The target is a RelE/StbE family addiction module toxin from a Hyphomonadaceae bacterium.

Target sequence: MKILWLESAYLDLIGQIDFIATQNPNAAIGQLEVIENAVDNLSHFPEIGRPRRVASTRELIIQSSPLIVVYRYKPRKKVVQIIRVLHGKQNYPK

Starting binder: QSIRAFMEEILDKLLKKLRRLLHPPLEDNNNNEEDDDDDDDDDDDDEKVVSGEVPEKYERFLKERFEALMEQ

The predicted pose of the binder on its target:
């Protein structure tokens, strides 16, 4: 299974890591490691994320992180596209 | 001095992990075996994928942010 990062998701990740590093540089490394492992898990189990209203997209909620990985699974292409990396509280409507 | 060395080590580790994220090791089954499934809907031509290229501008941005933190 191929993992493809969209620029939007990579920018999201850079911004999240930058923010965490301003608070705790070691935590930034830990969170990036958690994301790396979660995405690797998607390469083996692409359907573990929660389906979104858009039919081809899913949310991976990570127990050890406030970050949520939004991705699209294309089974015929055997590809997982990482679309966004969001902070869990920022996704709630006010 | 030791704080600067520590922050430089953190930055180096972050950059290495970001690069691995975009280009996983060959042992991660990076077989570019073509999928001849031609029934897929490639309707995302306008979406930019970061794979296959190291985004130097994003790494430079992160380096500049870390240097600013070290000057605080």
């Amino acid at each position: 299974m191929k993992i493809l990062w969209l620029e939007s998701a990579y920018l999201d990740l850079i911004g999240q890591i930058d923010f965490i590093a301003t608070q705790n540089p070691n935590a930034a490394i830990g969170q990036l490691e958690v994301i790396e492992n979660a995405v690797d898990n998607l390469s083996h189990f692409p359907e573990i994320g929660r389906p979104r209203r858009v039919a081809s997209t899913r949310e991976l909620i990570i127990q050890s992180s406030p970050l949520i990985v939004v991705y699209r699974y294309k089974p015929r292409k055997k590809v997982v596209q990482i679309i966004r990396v969001l902070h869990g509280k920022q996704n709630y409507p006010k | 001095q030791s704080i600067r060395a520590f922050m430089e080590e953190i930055l180096d580790k972050l950059l290495k992990k970001l690069r691995r994220l975009l280009h996983p090791p060959l042992e991660d089954n990076n077989n570019n075996e073509e999928d001849d499934d031609d029934d897929d809907d490639d309707d995302d031509d306008d979406e930019k994928v970061v794979s296959g290229e190291v985004p130097e501008k994003y790494e430079r941005f992160l380096k500049e942010r870390f240097e600013a933190l070290m000057e605080q």

All structures and binding changes here are computed predictions, not laboratory measurements.

## Design 1

Q: The binder takes glutamate in place of Asp39 and arginine in place of Lys48. These loop residues respectively touch the target's Arg76 and hydrogen-bond to its Glu7, backbone to backbone. Is the predicted result gain, loss or neutral?

A: Neutral, so the starting binder remains the current lead. Glu39 has no stable contact. Arg48 keeps the backbone bond, which needs no particular side chain.

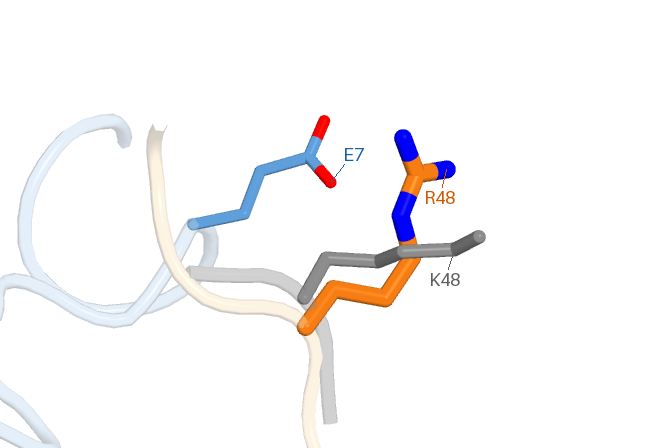
Arginine in place of Lys48 near the target's Glu7, with old side chains gray, new ones orange and target residues blue. Here and below, any dashes link polar atoms that lie close in one sampled model; the text follows the consensus of the predictions, so the two can differ.

## Design 2

Q: Consider phenylalanine in place of Leu18, serine in place of Asp44 and glutamate in place of Tyr58. Leu18, in the binder's first helix, meets the target's Tyr10, Leu13 and Leu32. Tyr58, in the second, meets the target's Glu7, Tyr10 and Leu11, while Asp44 has no stable contact. Does predicted binding improve?

A: No, it declines, and no reliable pose emerges. Glu58 might be repelled by the target's Glu7, but the mutations cannot be judged separately.

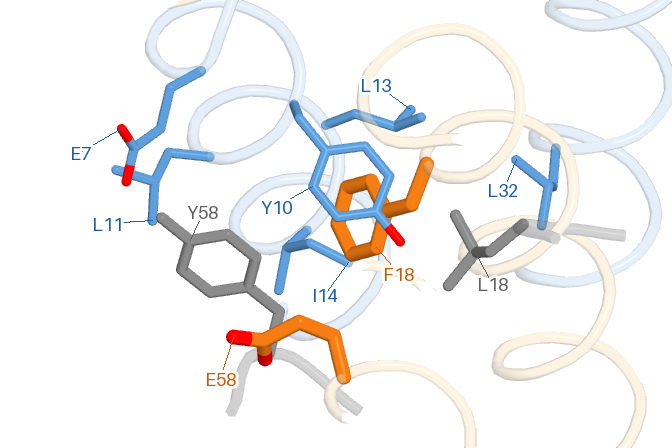
Phenylalanine in place of Leu18 and glutamate in place of Tyr58, overlaid on the earlier pose near the target's Glu7, Tyr10, Leu13 and Leu32.

## Design 3

Q: Arginine in place of Lys48 returns, with glutamine in place of Asp35, a loop residue grazing the target's Arg76, Lys77 and Lys78. Is this expected to enhance or reduce affinity?

A: Neither is expected. The backbone bond survives, and Gln35 finds no lasting partner, suggesting that the aspartate contributes little.

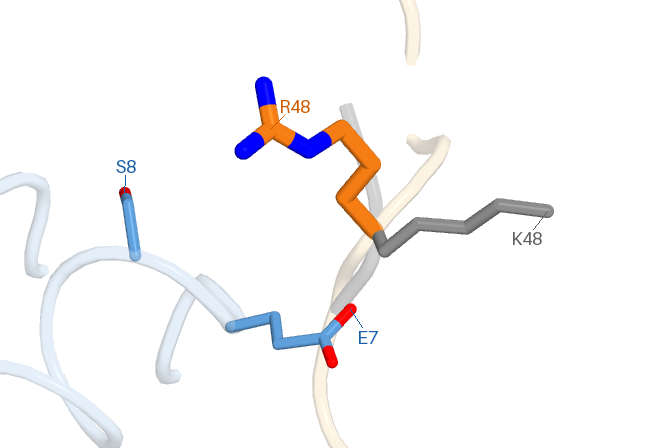
Arginine in place of Lys48 beside the target's Glu7 and Ser8.

## Design 4

Q: Take glutamate in place of Lys17 and asparagine in place of Asp41. Lys17 lies against the target's Leu32 and forms a salt bridge with its Glu36; Asp41 only brushes its Lys74. Gain, loss or neutral?

A: A predicted loss, with no dependable pose. The charge reversal is the likelier cause, since it would turn attraction to the target's Glu36 into repulsion.

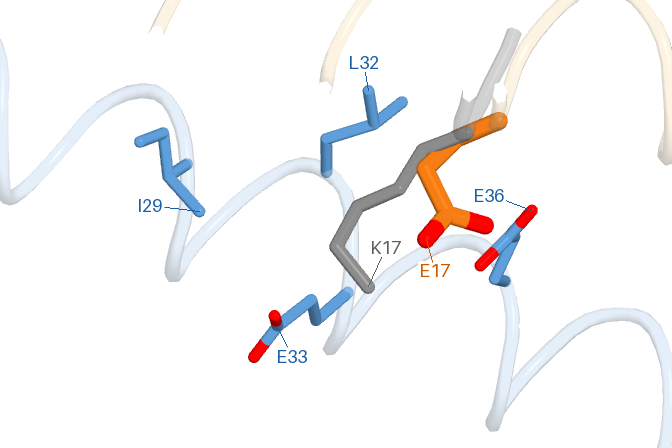
Glutamate in place of Lys17 near the target's Ile29, Leu32, Glu33 and Glu36.

## Design 5

Q: The only mutation is valine in place of Pro55, which rests on the target's Tyr10 from the binder's second helix. Does binding improve over the current lead?

A: Yes, predicted binding improves greatly, and this becomes the current lead. Val55 still meets Tyr10. The binder's Val54 now reaches the target's Glu7, and Phe61 its Asp18, though some other contacts lapse. Valine restores the backbone NH that proline lacks, perhaps letting the helix settle better.

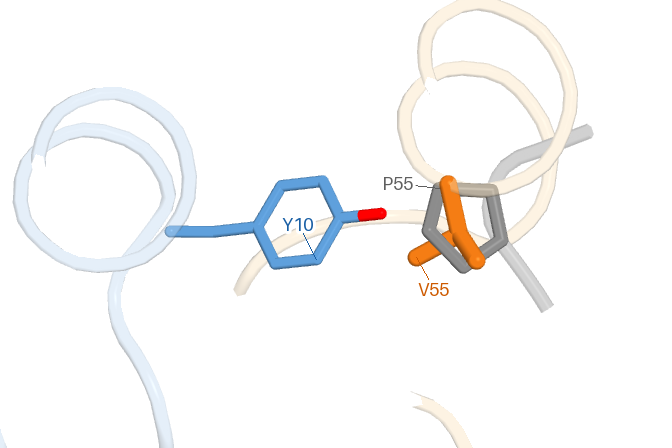
Valine in place of Pro55 beside the target's Tyr10.

## Design 6

Q: Next come tryptophan in place of Leu18, valine in place of Leu21 and glutamate in place of Asp39. Leu18 touches the target's Leu13, Ile14 and Leu32, Leu21 its Trp5 and Glu36, and Asp39 now pairs with its Lys77. Should affinity rise or fall?

A: It is expected to do neither. The pose shifts, and Trp18 extends to the target's Trp5, Ile35 and Glu36, also hydrogen-bonding to its Leu32 backbone. Val21 leaves Trp5 and Glu39 loses the salt bridge, so gains and losses may cancel.

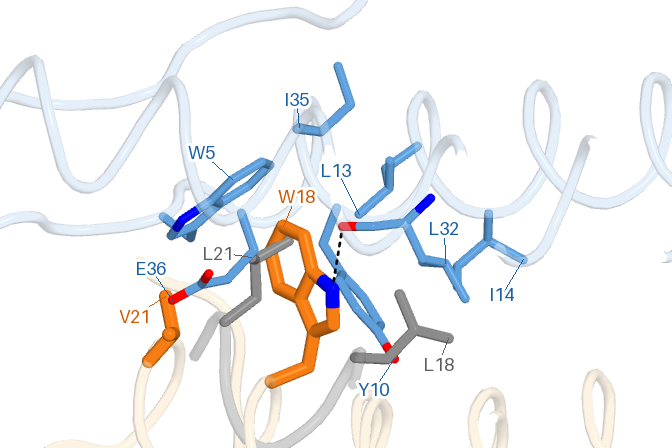
Tryptophan in place of Leu18 and valine in place of Leu21, around the target's Trp5, Leu13, Leu32, Ile35 and Glu36.

## Design 7

Q: Phenylalanine goes in place of both Leu22, which touches the target's Trp5 and Tyr10, and Leu62, which touches its Ile14 and Asp18. Which label fits: gain, loss or neutral?

A: Loss, by prediction. The rings add contacts with the target's Leu13 and Ile17, but the binder's Leu14, Leu18 and Phe61 each lose one. The extra bulk may displace neighbors that already fit.

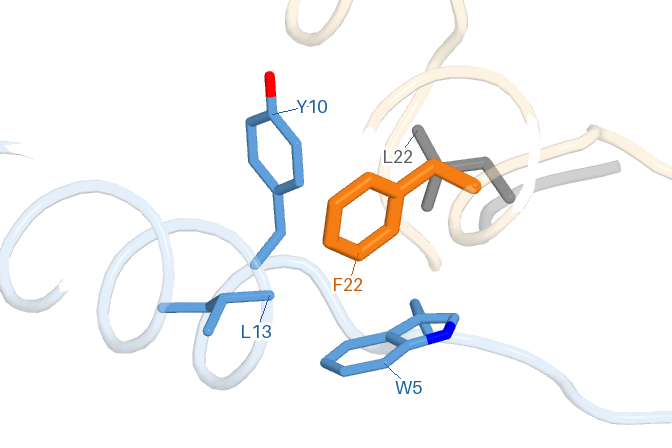
Phenylalanine in place of Leu22 near the target's Trp5, Tyr10 and Leu13.

## Design 8

Q: Try glutamate in place of Asp38, a loop residue without a regular partner, and tyrosine in place of Phe61, which lies against the target's Ile14 and Asp18. Is binding any better?

A: No, predicted binding is on a par. Glu38 stays unengaged, while Tyr61 keeps the packing and hydrogen-bonds to Asp18. An exposed hydrogen bond competes with water, which may limit its value.

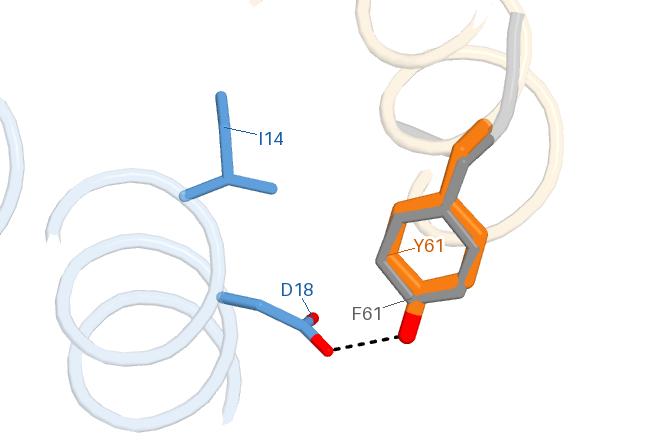
Tyrosine in place of Phe61 beside the target's Ile14 and Asp18.

## Design 9

Q: Now alanine in place of that same Phe61 accompanies arginine in place of Lys48, the backbone partner of the target's Glu7. Affinity-enhancing or affinity-reducing?

A: Expected to be reducing. Arg48 keeps its bond, but Ala61 no longer holds the target's Ile14 or Asp18. Since the arginine appears in two neutral designs, the missing ring is the probable cause.

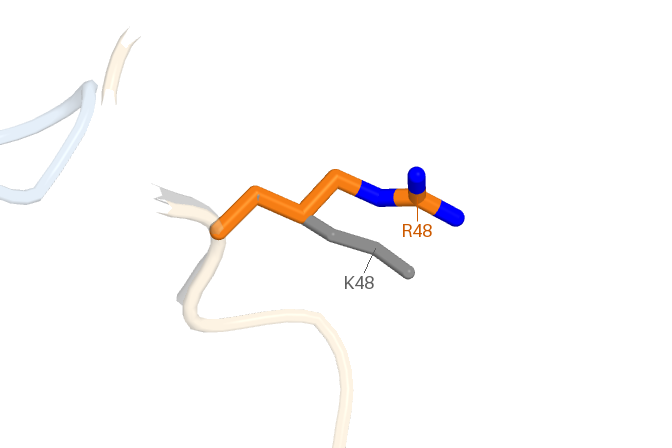
Arginine in place of Lys48, with no target residue close enough to draw.

## Design 10

Q: Consider glutamate in place of Asp40, which skims the target's Arg76, and methionine in place of Leu62, which sits on its Ile14 and Asp18. Is that a gain, a loss or neutral?

A: A computed loss. Glu40 has no stable contact, and Met62 only grazes the target's Ile14 and Ile17. Leucine's compact, branched shape may suit this spot better.

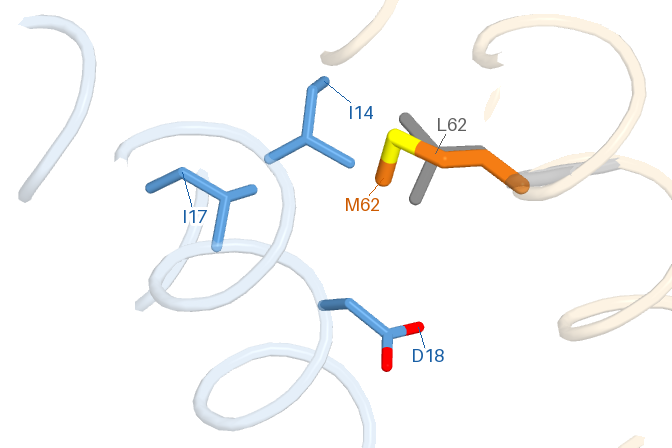
Methionine in place of Leu62 near the target's Ile14, Ile17 and Asp18.

## Design 11

Q: Here we have glutamate in place of Asp39, aspartate in place of Val55 and tyrosine in place of Leu62. The old residues meet, in turn, the target's Lys77, its Tyr10, and its Ile14 and Asp18. Does binding improve?

A: No, predicted binding declines sharply, and the pose is uncertain. Glu39 is tolerated in other designs, so suspicion falls on the charge against the target's Tyr10, the bulk at position 62, or both.

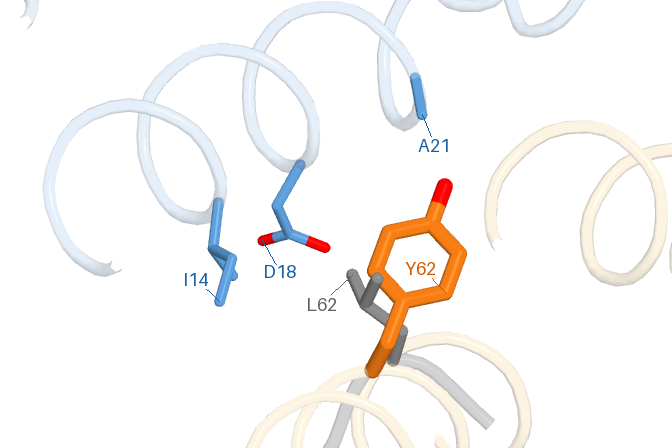
Tyrosine in place of Leu62 near the target's Ile14, Asp18 and Ala21.

## Design 12

Q: What should affinity do with isoleucine in place of Leu14 and proline in place of Val49? Leu14 nestles among the target's Ile17, Ala28, Ile29 and Leu32, and Val49 touches its Leu4.

A: It is expected to stay about level. Ile14 retains only Ile17 and Leu32, and Pro49 still meets Leu4. Both remain nonpolar, which apparently suffices.

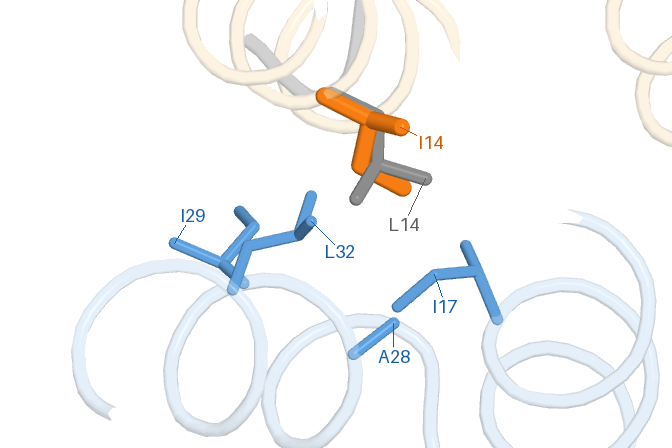
Isoleucine in place of Leu14 among the target's Ile17, Ala28, Ile29 and Leu32.

## Design 13

Q: Take aspartate in place of Pro24, a first-helix residue with no stable contact, and threonine in place of Arg65, which forms a salt bridge with the target's Asp18. Gain, loss or neutral?

A: A predicted gain, and both mutations join the current lead. Thr65 hydrogen-bonds to Asp18, so a salt bridge seems unnecessary there. Asp24 has no lasting partner, though removing proline may help the helix. Either could be responsible.

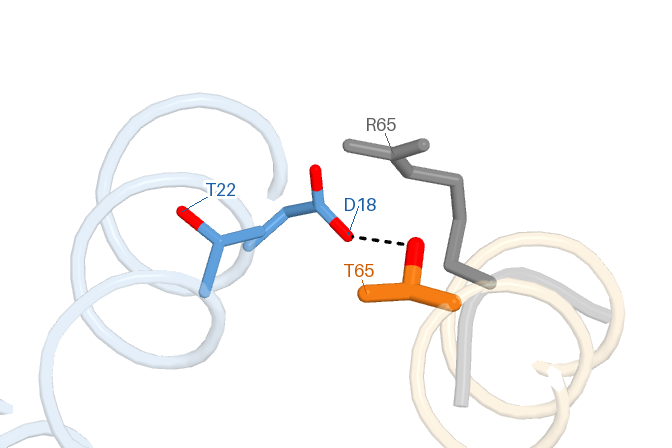
Threonine in place of Arg65 near the target's Asp18 and Thr22.

## Design 14

Q: Consider glutamate in place of Leu21, which lies on the target's Trp5 and Glu36, and aspartate in place of Glu47, which touches its Leu6 and pairs with its Arg72. Does this bind better than the current lead?

A: No, it is predicted to bind far worse, without a trustworthy pose. Glu21 would put acid beside acid at a nonpolar contact, and the shorter Asp47 might miss its partner.

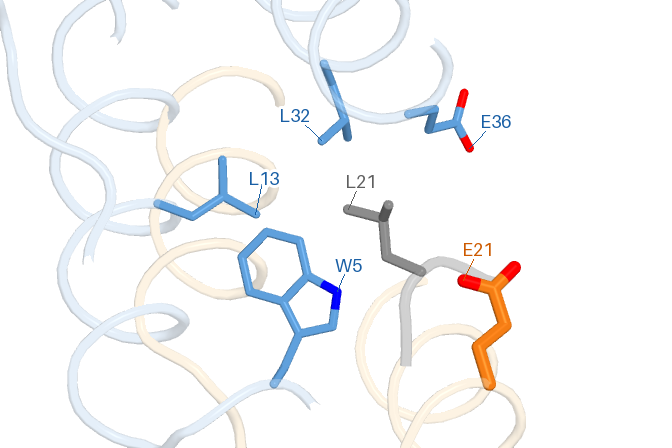
Glutamate in place of Leu21, overlaid on the earlier pose near the target's Trp5, Leu13, Leu32 and Glu36.

## Design 15

Q: Phenylalanine goes in place of Ile10, a first-helix residue against the target's Pro25 and Ile29. Would that enhance or reduce affinity?

A: It is expected to reduce it greatly. Phe10 keeps both contacts, but the binder's Leu14 stops packing against the target's Ala28, and Lys17 against its Glu36. The ring may nudge the helix away, though these small changes hardly explain so large a drop.

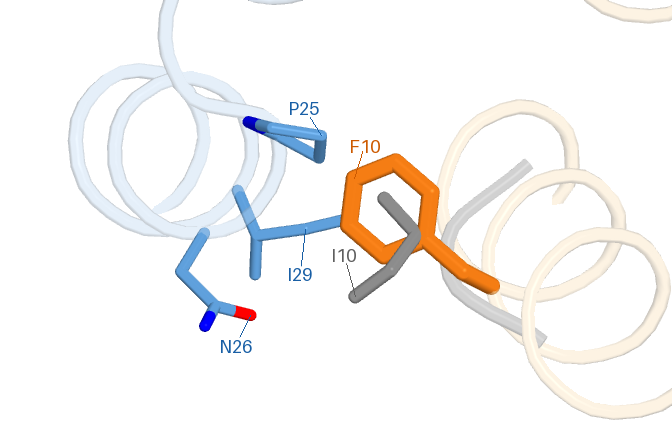
Phenylalanine in place of Ile10 near the target's Pro25, Asn26 and Ile29.

## Design 16

Q: Try threonine in place of Lys13, valine in place of Leu22 and glycine in place of Tyr58. Lys13 brushes the target's Ile29, Leu22 meets its Trp5 and Tyr10, and Tyr58 now covers its Leu11 and Ile14. Gain, loss or neutral?

A: A computed gain, and all three enter the current lead. Thr13 settles on Ile29, Val22 keeps both partners, and Gly58 makes little contact. The binder's Val54 now touches the target's Tyr10, and Val55 forms a backbone hydrogen bond to it. Smaller side chains may allow a closer approach, but none earns individual credit.

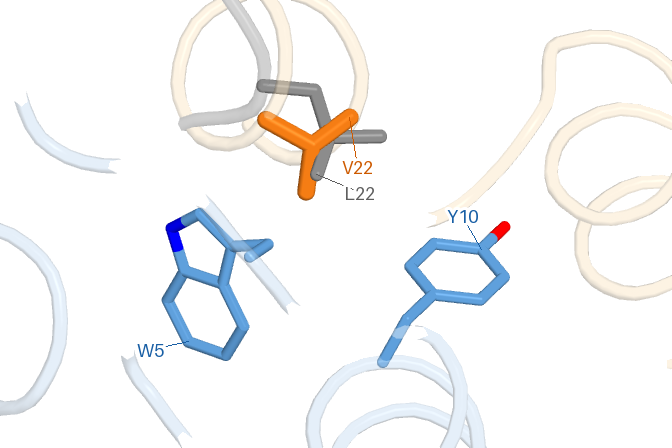
Valine in place of Leu22 beside the target's Trp5 and Tyr10.

## Design 17

Q: Next are alanine in place of the binder's Pro25, which has no regular partner, and isoleucine in place of Val49, which touches the target's Leu4. Does binding improve?

A: Yes, predicted binding improves, making this the current lead. Ala25 meets the target's Leu4 and Trp5, and the binder's Asp28 also reaches Leu4. Ile49 only skims that strand, so helix-friendly alanine is the likelier contributor, though it is not tested alone.

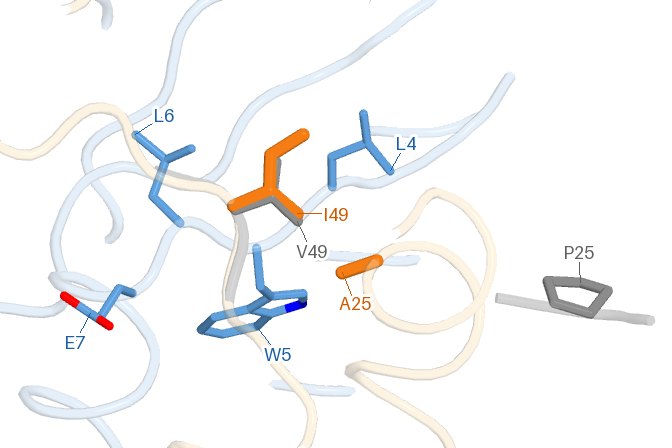
Isoleucine in place of Val49 and alanine in place of Pro25, near the target's Leu4, Trp5, Leu6 and Glu7.

## Design 18

Q: Consider methionine in place of Phe6, glutamate in place of Leu14 and glycine in place of Glu47. Phe6 grazes the target's Asn26, Leu14 fills the patch around its Ile17 and Leu32, and Glu47 pairs with its Arg72. Enhancing or reducing?

A: Expected to be strongly reducing. The pose shifts, Met6 has no stable contact, and the binder's Ile10 loses its partners. Glu14 lands near the target's Glu33 and Glu36, and Gly47 gives up the salt bridge. Repulsion and lost nonpolar packing probably both contribute.

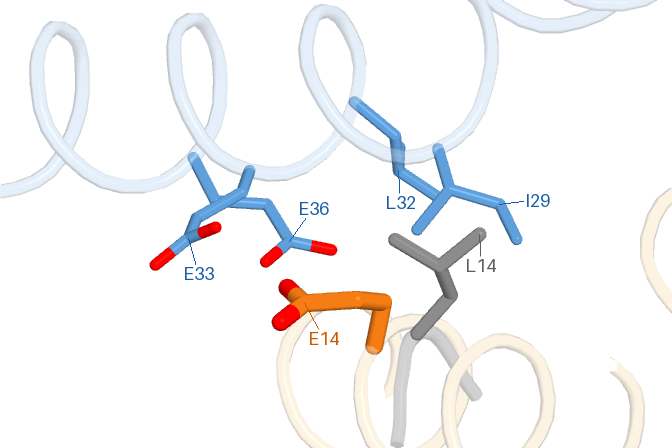
Glutamate in place of Leu14 near the target's Ile29, Leu32, Glu33 and Glu36, with the old binder overlaid on the new pose.

## Design 19

Q: Isoleucine goes in place of Leu14, in that same patch, and methionine in place of Leu69, which touches the target's Thr22. Gain, loss or neutral?

A: Predicted to be neutral. Ile14 keeps the target's Ile17, Ile29 and Leu32, and Met69 moves to its Ala21. Similar nonpolar side chains seem acceptable at both positions.

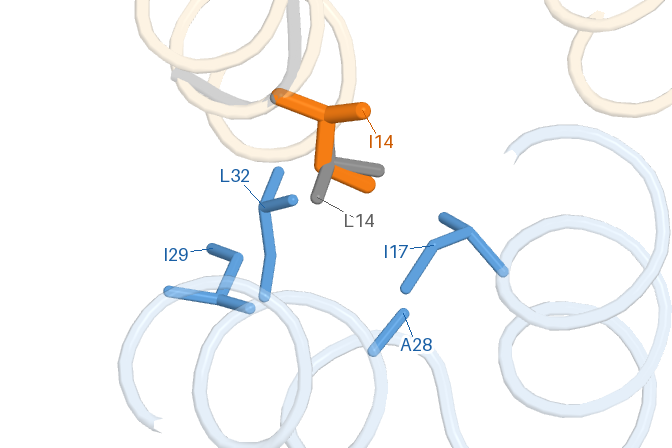
Isoleucine in place of Leu14 beside the target's Ile17, Ala28, Ile29 and Leu32.

## What the target wants

Design 17 is the best overall, with a confidently modelled interface and predicted binding far better than at the start. It carries Thr13, Val22, Asp24, Ala25, Ile49, Val55, Gly58 and Thr65.

Final binder: QSIRAFMEEILDTLLKKLRRLVHDALEDNNNNEEDDDDDDDDDDDDEKIVSGEVVEKGERFLKETFEALMEQ

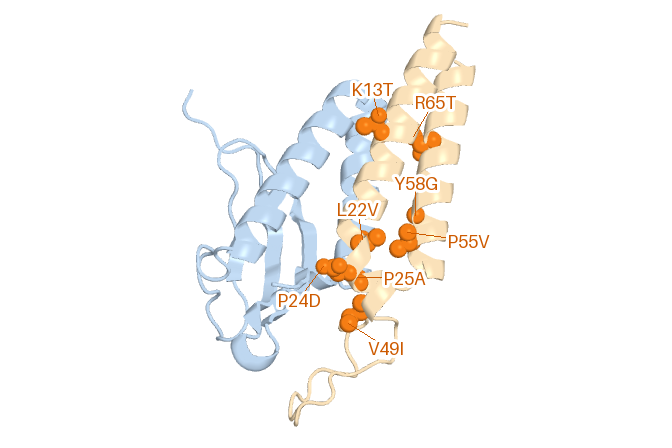
The final complex, with the target pale blue, the binder pale orange and side chains that differ from the start as orange spheres.

Along the binder's first helix, the predictions favor nonpolar side chains at 10, 14, 18, 21 and 22, covering the target from Pro25 and Ile29 through Leu32 to Trp5 and Tyr10. They prefer isoleucine to phenylalanine at 10, accept leucine or isoleucine at 14, and favor lysine at 17, facing the target's Glu33 and Glu36.

In the binder's second helix, they favor valine at 55 against the target's Tyr10. Around its Ile14 and Asp18, they favor an aromatic ring at 61 and leucine at 62, with threonine fitting at 65. The binder's loop contributes backbone bonds from 48 and 50 and a salt bridge from Glu47, while its acidic stretch around 35 to 39 appears forgiving.

Every predicted improvement either removes a helix proline or shortens side chains. The things to avoid appear to be acids at binder positions 14, 17, 21 and 55, and added bulk at 10 and 62, although most of these are seen only alongside other mutations.